# Mutating a minibinder against an M15 family peptidase

The starting design was an 82-residue minibinder with four helices, modelled against an M15 family peptidase.

Target sequence: MDIIFTSTYRDHESQNALYAQGRTIKGKIVTNAKGGQSFHNYKVAFDIVIMRNGKPVWNTTGEDGKLWKKVGEIGESCGLEWAGRWQKFKEYAHFQYTKGLTLADFQAGKTI

Starting binder: DRLARAELEKLRRNPEARAASRRANRLLRRGDIDGAVAVFDDFARRNPEFAGLFPFPPPGDGASIERVILSAARKILRVRRQ

Co-folded model of the target and the binder:
């Protein structure tokens, strides 16, 4: 099993460019967060893809879901927050290291 | 999920990005966190269009989040699939 980091830090400008896709720029909508509205903008978040037998694991149910849960729990054991726990907008690929700070705290200039 | 698929597709179309990911996975399995950091920093420096995807944030209050992330990645990579 391998992992690929698909997203780590995004600055505010890069985040605004992603937000513009499917709105003011050609493409599909990929985020609802403007610059400053993503944990990725504050260097405290990252996304991965689990790779198995050279193929990405996109499925989050059944055996693949058990794999994602195991991966998520390992991240949590290291002090990371796993977005697979979120009730709204659940993101199995997304992890954060906020040390209890909220998005609003980071927007106000706090750091970990 | 749509963003993750798009980002993976972009990375997989770049042979150098694929090689960096493979090398980082090997180094992390061996516990070489510093080596994995160097792989990502070097790739991002040489490939500015990926700089916002690979550069890890600087340390916060005395801890390197990059090393926390890569330590977690090392543990994930050691999961046995039987």
């Amino acid at each position: 099993m391998d992992i690929i980091f698909t997203s780590t830090y995004r600055d505010h400008e890069s985040q605004n460019a992603l937000y513009a896709q499917g709105r003011t720029i050609k493409g599909k909508i990929v985020t609802n967060a403007k610059g400053g509205q993503s944990f990725h903008n504050y260097k405290v978040a990252f996304d991965i893809v689990i790779m198995r037998n050279g193929k990405p694991v996109w499925n989050t149910t059944g055996e693949d879901g058990k794999l994602w849960k195991k991966v998520g729990e390992i991240g949590e054991s290291c002090g990371l927050e796993w977005a697979g726990r979120w009730q709204k907008f659940k993101e199995y690929a997304h992890f954060q290291y906020t040390k209890g700070l909220t998005l609003a705290d980071f927007q106000a200039g706090k750091t970990i | 999920d749509r963003l993750a698929r798009a980002e993976l597709e972009k990375l997989r179309r770049n042979p150098e990005a694929r090689a960096a990911s493979r090398r980082a996975n090997r180094l992390l399995r061996r516990g070489d966190i510093d080596g994995a950091v160097a792989v990502f920093d070097d790739f991002a420096r040489r490939n500015p269009e990926f700089a916002g995807l690979f550069p890890f944030p600087p340390p916060g209050d005395g801890a390197s989040i990059e090393r926390v992330i890569l330590s977690a990645a090392r543990k994930i990579l050691r999961v046995r699939r039987q």

The binder's first helix lay against the target's Thr6, Val30 and Trp58, and its second made hydrogen bonds to the target's N-terminal backbone. The third helix touched target Phe5, and the following loop passed target Thr8. The fourth helix covered a largely hydrophobic surface that included target Phe5, Ile74, Leu80 and Tyr97.

All structures and binding changes here came from computational prediction, not from measurement. Each candidate carried one mutation and was compared with the parent sequence, the best design up to that point.

## Ile65→Leu

The complex with the binder bearing Ile65→Leu was predicted to be about as tight as with the parent sequence, which was kept. In the fourth helix, isoleucine had touched target Val44 and Tyr97. Leucine held only Tyr97, but a hydrophobic side chain of the same size apparently sufficed.

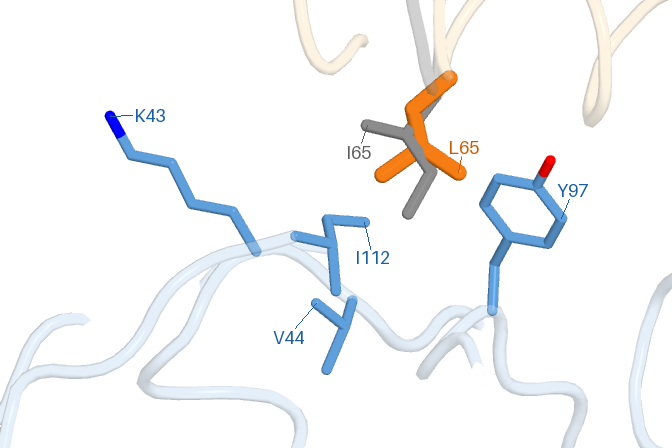
Ile65→Leu, with the old side chain in gray, the new one in orange, and target Lys43, Val44, Tyr97 and Ile112 in blue. These views use one predicted model apiece and draw its polar contacts as dashes; the text goes by what most predictions agree on, which may be fewer bonds.

## Ile76→Leu

According to the prediction, the Ile76→Leu candidate bound far worse than the parent sequence, and it was dropped. Leucine kept this fourth-helix position's contacts with target Val71 and Ile74 and added Ile3 and Phe95. Meanwhile, the first helix lost some packing against target Ile4 and Trp58, so the different branching may have shifted how the whole binder sat.

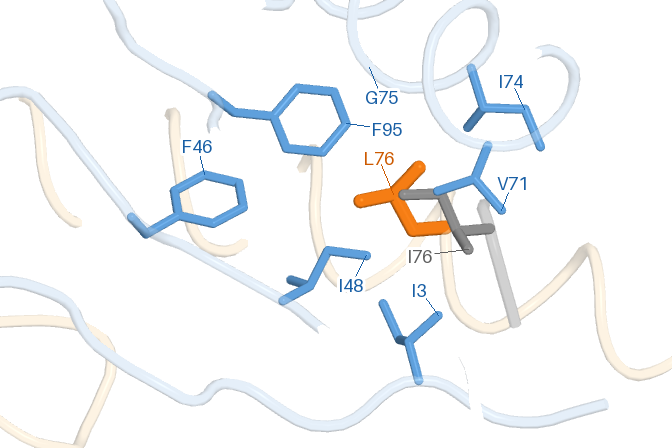
Ile76→Leu among target residues including Ile3, Val71, Ile74 and Phe95.

## Asn25→Glu

Asn25→Glu seemed to diminish predicted affinity sharply and was discarded. From the second helix, asparagine had hydrogen-bonded to the backbone of target Ile3. Glutamate lost that bond and put a negative charge beside target Asp2, and both changes probably hurt.

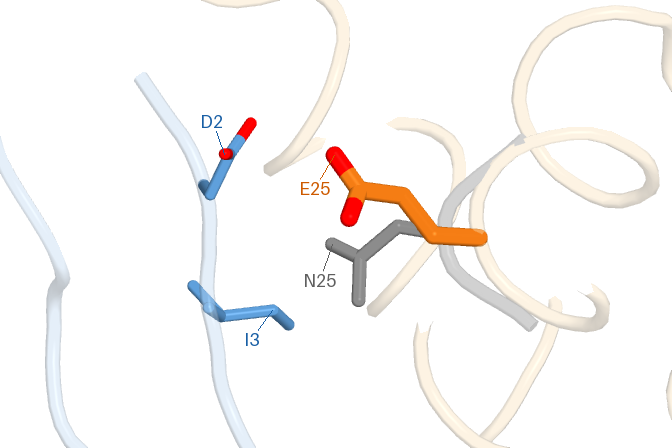
Asn25→Glu beside target Asp2 and Ile3.

## Arg5→Tyr

With Arg5→Tyr, the modelled complex was about as tight as before, so the parent sequence stayed. Both side chains rested on target Trp58 from the first helix, suggesting that an aromatic ring offered little beyond arginine's long chain and flat tip.

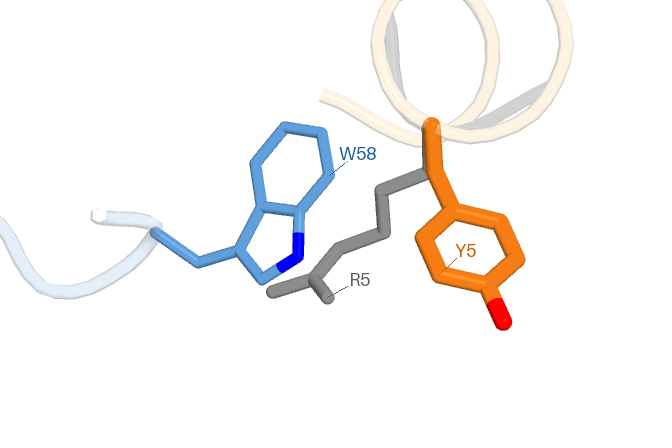
Arg5→Tyr next to target Trp58.

## Ile76→Pro

The Ile76→Pro candidate was predicted to bind far worse than the parent sequence and was set aside. Isoleucine had nestled against target Val71 and Ile74, whereas the mutant could not be placed reliably on the target. Proline lacks the backbone hydrogen that helices use for bonding, so it may have distorted the end of the fourth helix.

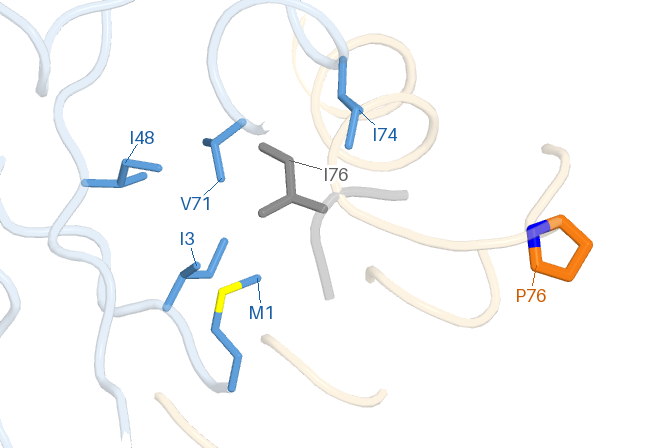
Ile76→Pro laid onto the earlier design's pose, with target Met1, Ile3, Ile48, Val71 and Ile74.

## Asn25→His

Asn25→His appeared to weaken computed affinity greatly, and asparagine stayed. Histidine preserved the bond to the backbone of target Ile3, but leaned on Ile4 and Phe5 instead of Asp2. Nearby, binder Arg29 lost its bond to the backbone of target Met1. Taken with the glutamate result, this suggested that the site needed a compact, neutral side chain as well as a hydrogen bond.

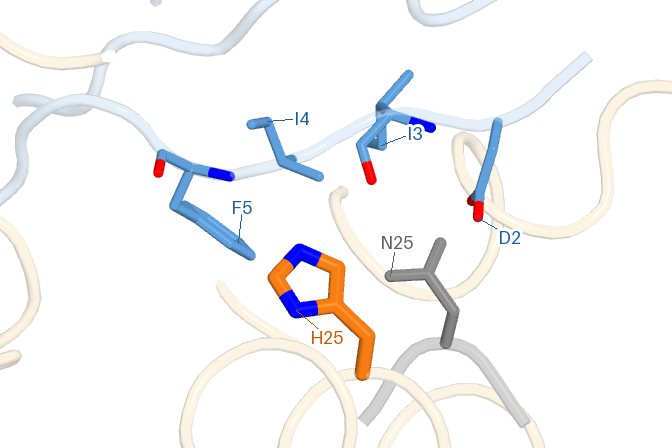
Asn25→His with target Asp2, Ile3, Ile4 and Phe5.

## Lys75→Gly

The complex bearing Lys75→Gly was expected to hold about as well as that of the parent sequence, which was retained. Lysine had lain against target Cys78, while glycine only grazed target Ile74. This fourth-helix side chain therefore seemed to contribute little.

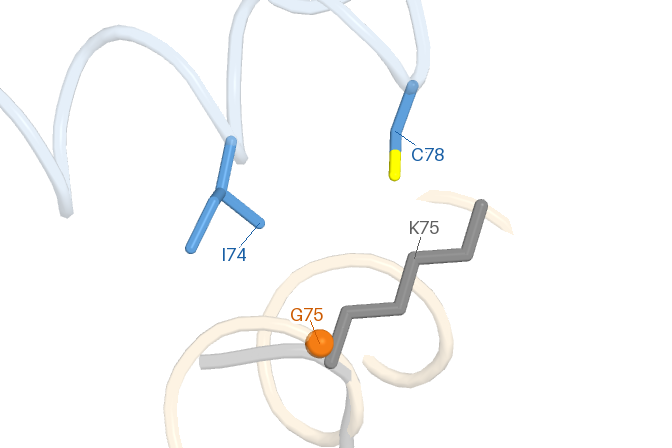
Lys75→Gly near target Ile74 and Cys78.

## Ser64→Glu

According to the prediction, the Ser64→Glu candidate bound better, and it became the parent sequence. Serine, early in the fourth helix, had made no consistent contact. Glutamate rested against target Tyr97, hydrogen-bonded to it and formed a salt bridge with target Lys99, so its length and charge plausibly explained the gain. Binder Gly52 also picked up hydrogen bonds to target Asp11 and Ser14.

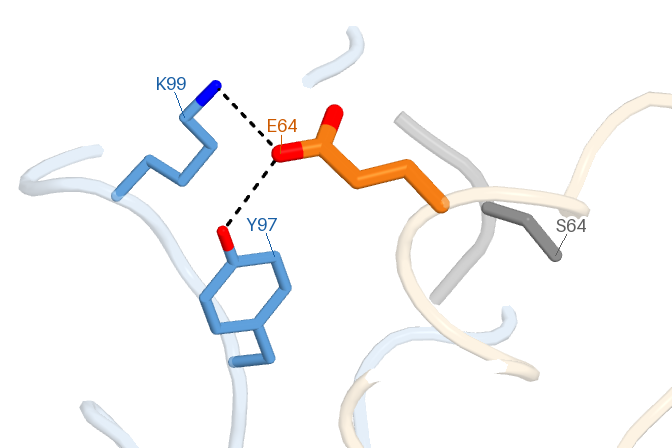
Ser64→Glu with target Tyr97 and Lys99.

## Leu53→Ile

Leu53→Ile seemed to enhance predicted affinity and joined Glu64 in the parent sequence. In the loop after the third helix, leucine had touched target Arg10, and isoleucine reached Ser14 as well. Binder Leu8, Leu11 and Pro55 gained packing on target Thr6, although binder Glu7 lost it. Branching closer to the backbone may have helped settle the loop.

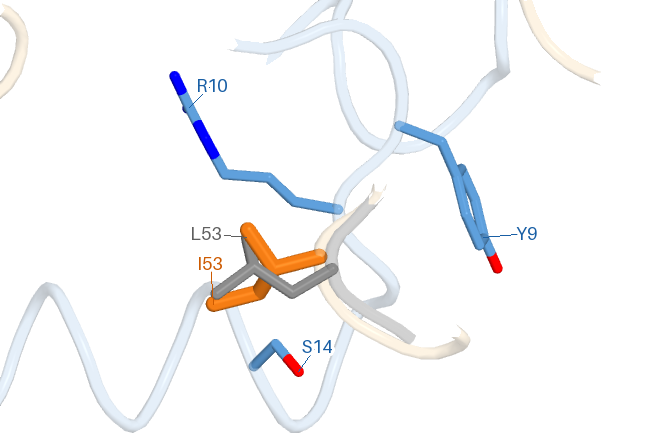
Leu53→Ile beside target Tyr9, Arg10 and Ser14.

## Pro57→Asn

The modelled complex with Pro57→Asn was far looser than with the parent sequence, so proline remained. It had rested on target Phe5, whereas asparagine found no lasting partner, and binder Gly52 lost its bond to target Ser14. Proline's ring probably supplied both a nonpolar surface and stiffness to the loop.

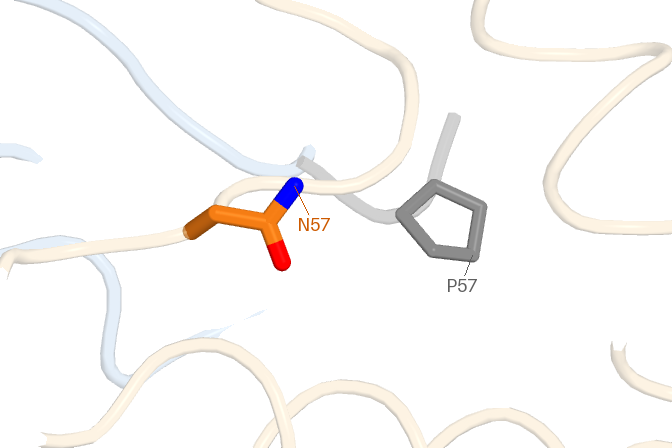
Pro57→Asn, with the old binder laid onto the new pose and no target residue close enough to draw.

## Val68→Ile

The Val68→Ile candidate was computed to bind much like the parent sequence and was not adopted. Either residue reached target Leu80 and Tyr97 from the fourth helix. The extra carbon apparently fitted without adding anything useful.

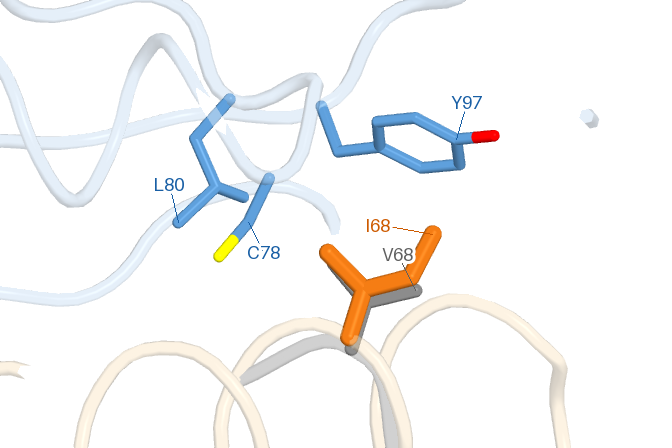
Val68→Ile with target Cys78, Leu80 and Tyr97.

## Glu7→Asn

Glu7→Asn appeared to lower predicted affinity and was rejected. In the first helix, glutamate had formed a salt bridge with target Arg10 and a hydrogen bond to target Ser7, despite lying near the negative target Asp47. Asparagine kept the Ser7 bond and added one to the backbone of target Thr6, but this apparently could not replace the charge pair.

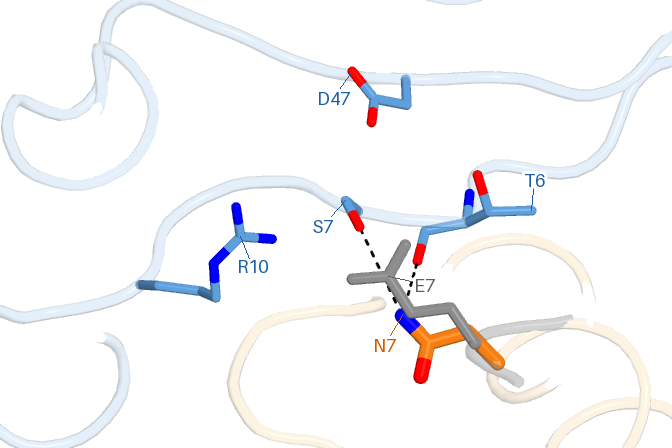
Glu7→Asn among target Thr6, Ser7, Arg10 and Asp47.

## Pro55→Tyr

The complex carrying Pro55→Tyr was predicted to be much looser, and the parent sequence stood. Proline had touched target Thr6 and made a backbone-to-backbone bond with Ser7. Tyrosine instead met target Tyr9 and bonded through its backbone to Thr8, while binder Glu7 lost its salt bridge. The bulky ring may have pulled the loop into a poorer alignment.

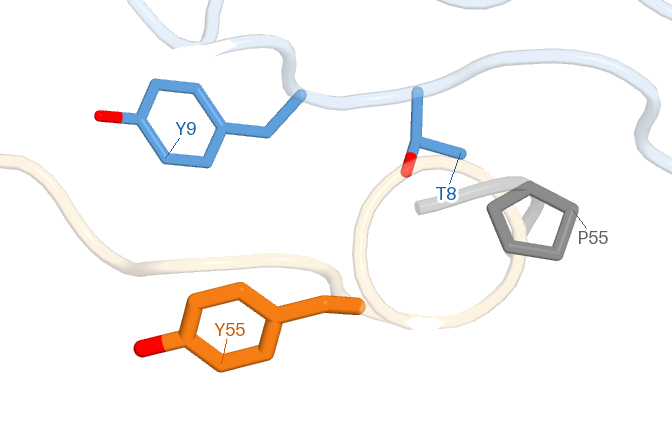
Pro55→Tyr with target Thr8 and Tyr9, the old binder laid onto the new pose.

## Leu70→Phe

By prediction, the Leu70→Phe candidate bound about as well as the parent sequence, which was kept. Leucine had reached target Phe5 from the fourth helix, and phenylalanine made no persistent contact. That particular contact seemed dispensable.

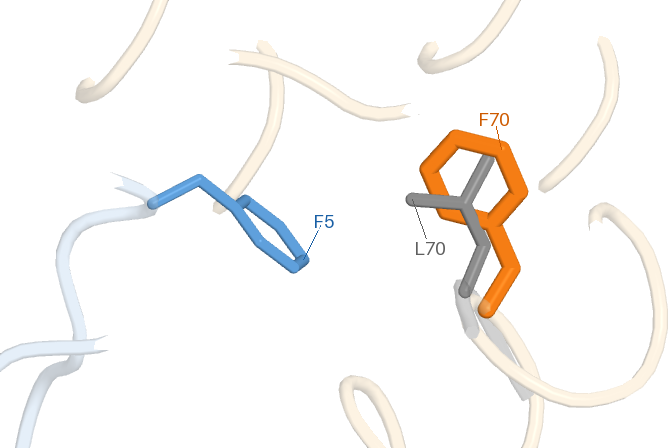
Leu70→Phe and target Phe5.

## Leu77→Lys

Leu77→Lys seemed to cut modelled affinity severely and went no further. Leucine, at the end of the fourth helix, had covered target Asp2 and Ile3. Lysine traded that packing for a salt bridge with Asp2, while binder Asn25 and Arg29 lost their hydrogen bonds to the target's N-terminal residues. The new charge pair likely disrupted more than it supplied.

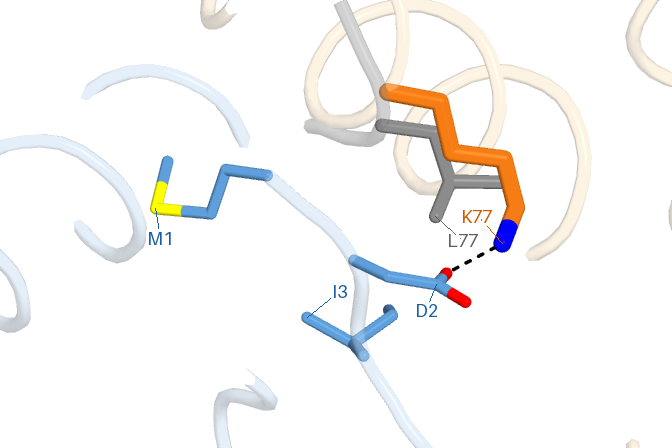
Leu77→Lys beside target Met1, Asp2 and Ile3.

## Phe40→Leu

With Phe40→Leu, the computed complex was looser than with the parent sequence, so phenylalanine stayed. Its ring had extended from the third helix to target Phe5, a contact that leucine did not sustain. Binder Ala73 also lost touch with Phe5, suggesting that the larger ring helped seat that target residue.

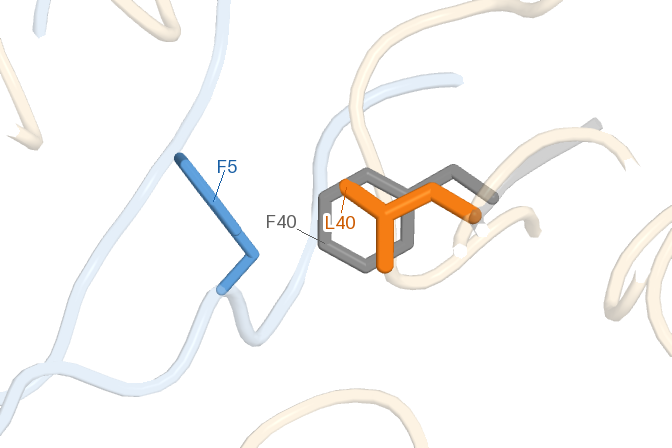
Phe40→Leu and target Phe5.

## Ile65→Ala

The Ile65→Ala candidate was predicted to bind worse than the parent sequence and was dropped. Alanine kept target Tyr97 and gained Ile112, but lost Val44. Leucine had lost Val44 without penalty in an earlier parent sequence, so reduced hydrophobic bulk was the likelier cause.

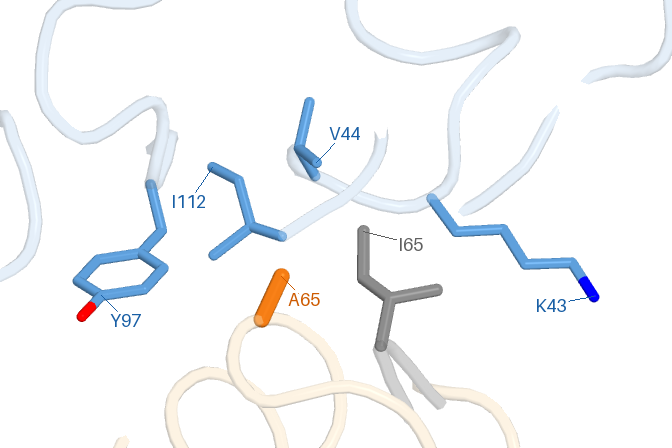
Ile65→Ala with target Lys43, Val44, Tyr97 and Ile112, the old binder laid onto the new pose.

## Arg2→Leu

Arg2→Leu seemed to leave predicted affinity intact and was not carried forward. Like arginine, leucine lay against target Lys28 from the start of the first helix. It gave up the hydrogen bond to the backbone of target Ile29, which apparently mattered little.

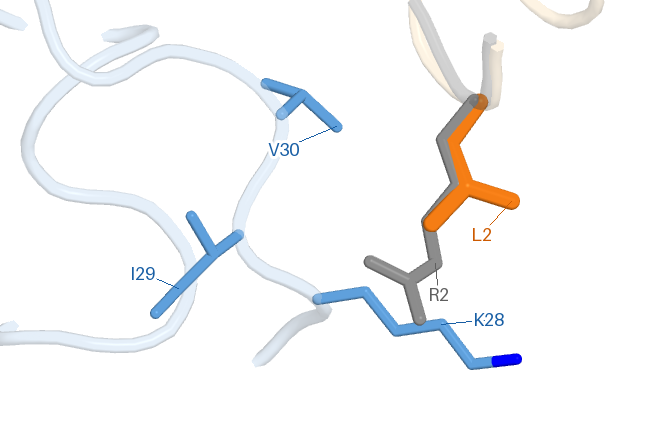
Arg2→Leu near target Lys28, Ile29 and Val30.

## The design with Ser64→Glu and Leu53→Ile

The best design overall carried Ser64→Glu and Leu53→Ile. It was predicted to bind far better than the starting design, and its interface was modelled with confidence.

Final binder: DRLARAELEKLRRNPEARAASRRANRLLRRGDIDGAVAVFDDFARRNPEFAGIFPFPPPGDGAEIERVILSAARKILRVRRQ

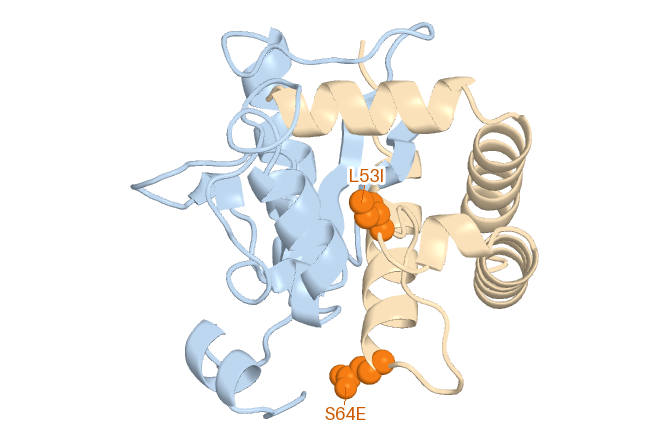
The whole final complex, with the target in pale blue, the binder in pale orange, and the side chains from Leu53→Ile and Ser64→Glu as orange spheres.

## What this target wanted from a binder

The predictions favored closely fitted hydrophobic side chains on the binder: an aromatic ring at position 40 against target Phe5, isoleucine or leucine at 65 by target Tyr97, isoleucine at 76 against target Val71 and Ile74, and leucine at 77 over target Asp2 and Ile3. Among polar residues, they favored glutamates at 7 and 64, paired with target Arg10 and Lys99 respectively, and a compact asparagine at 25 by the target's N-terminus. The binder loop, which hydrogen-bonded along the target's backbone, did best with Ile53, Pro55 and Pro57.

Binder positions 2, 5, 68, 70 and 75 each tolerated the one substitution tried. The predictions argued against shrinking residues 40 or 65, enlarging 25, removing the charge at 7, reshaping 76, replacing the prolines at 55 and 57, or exchanging the packing at 77 for a salt bridge.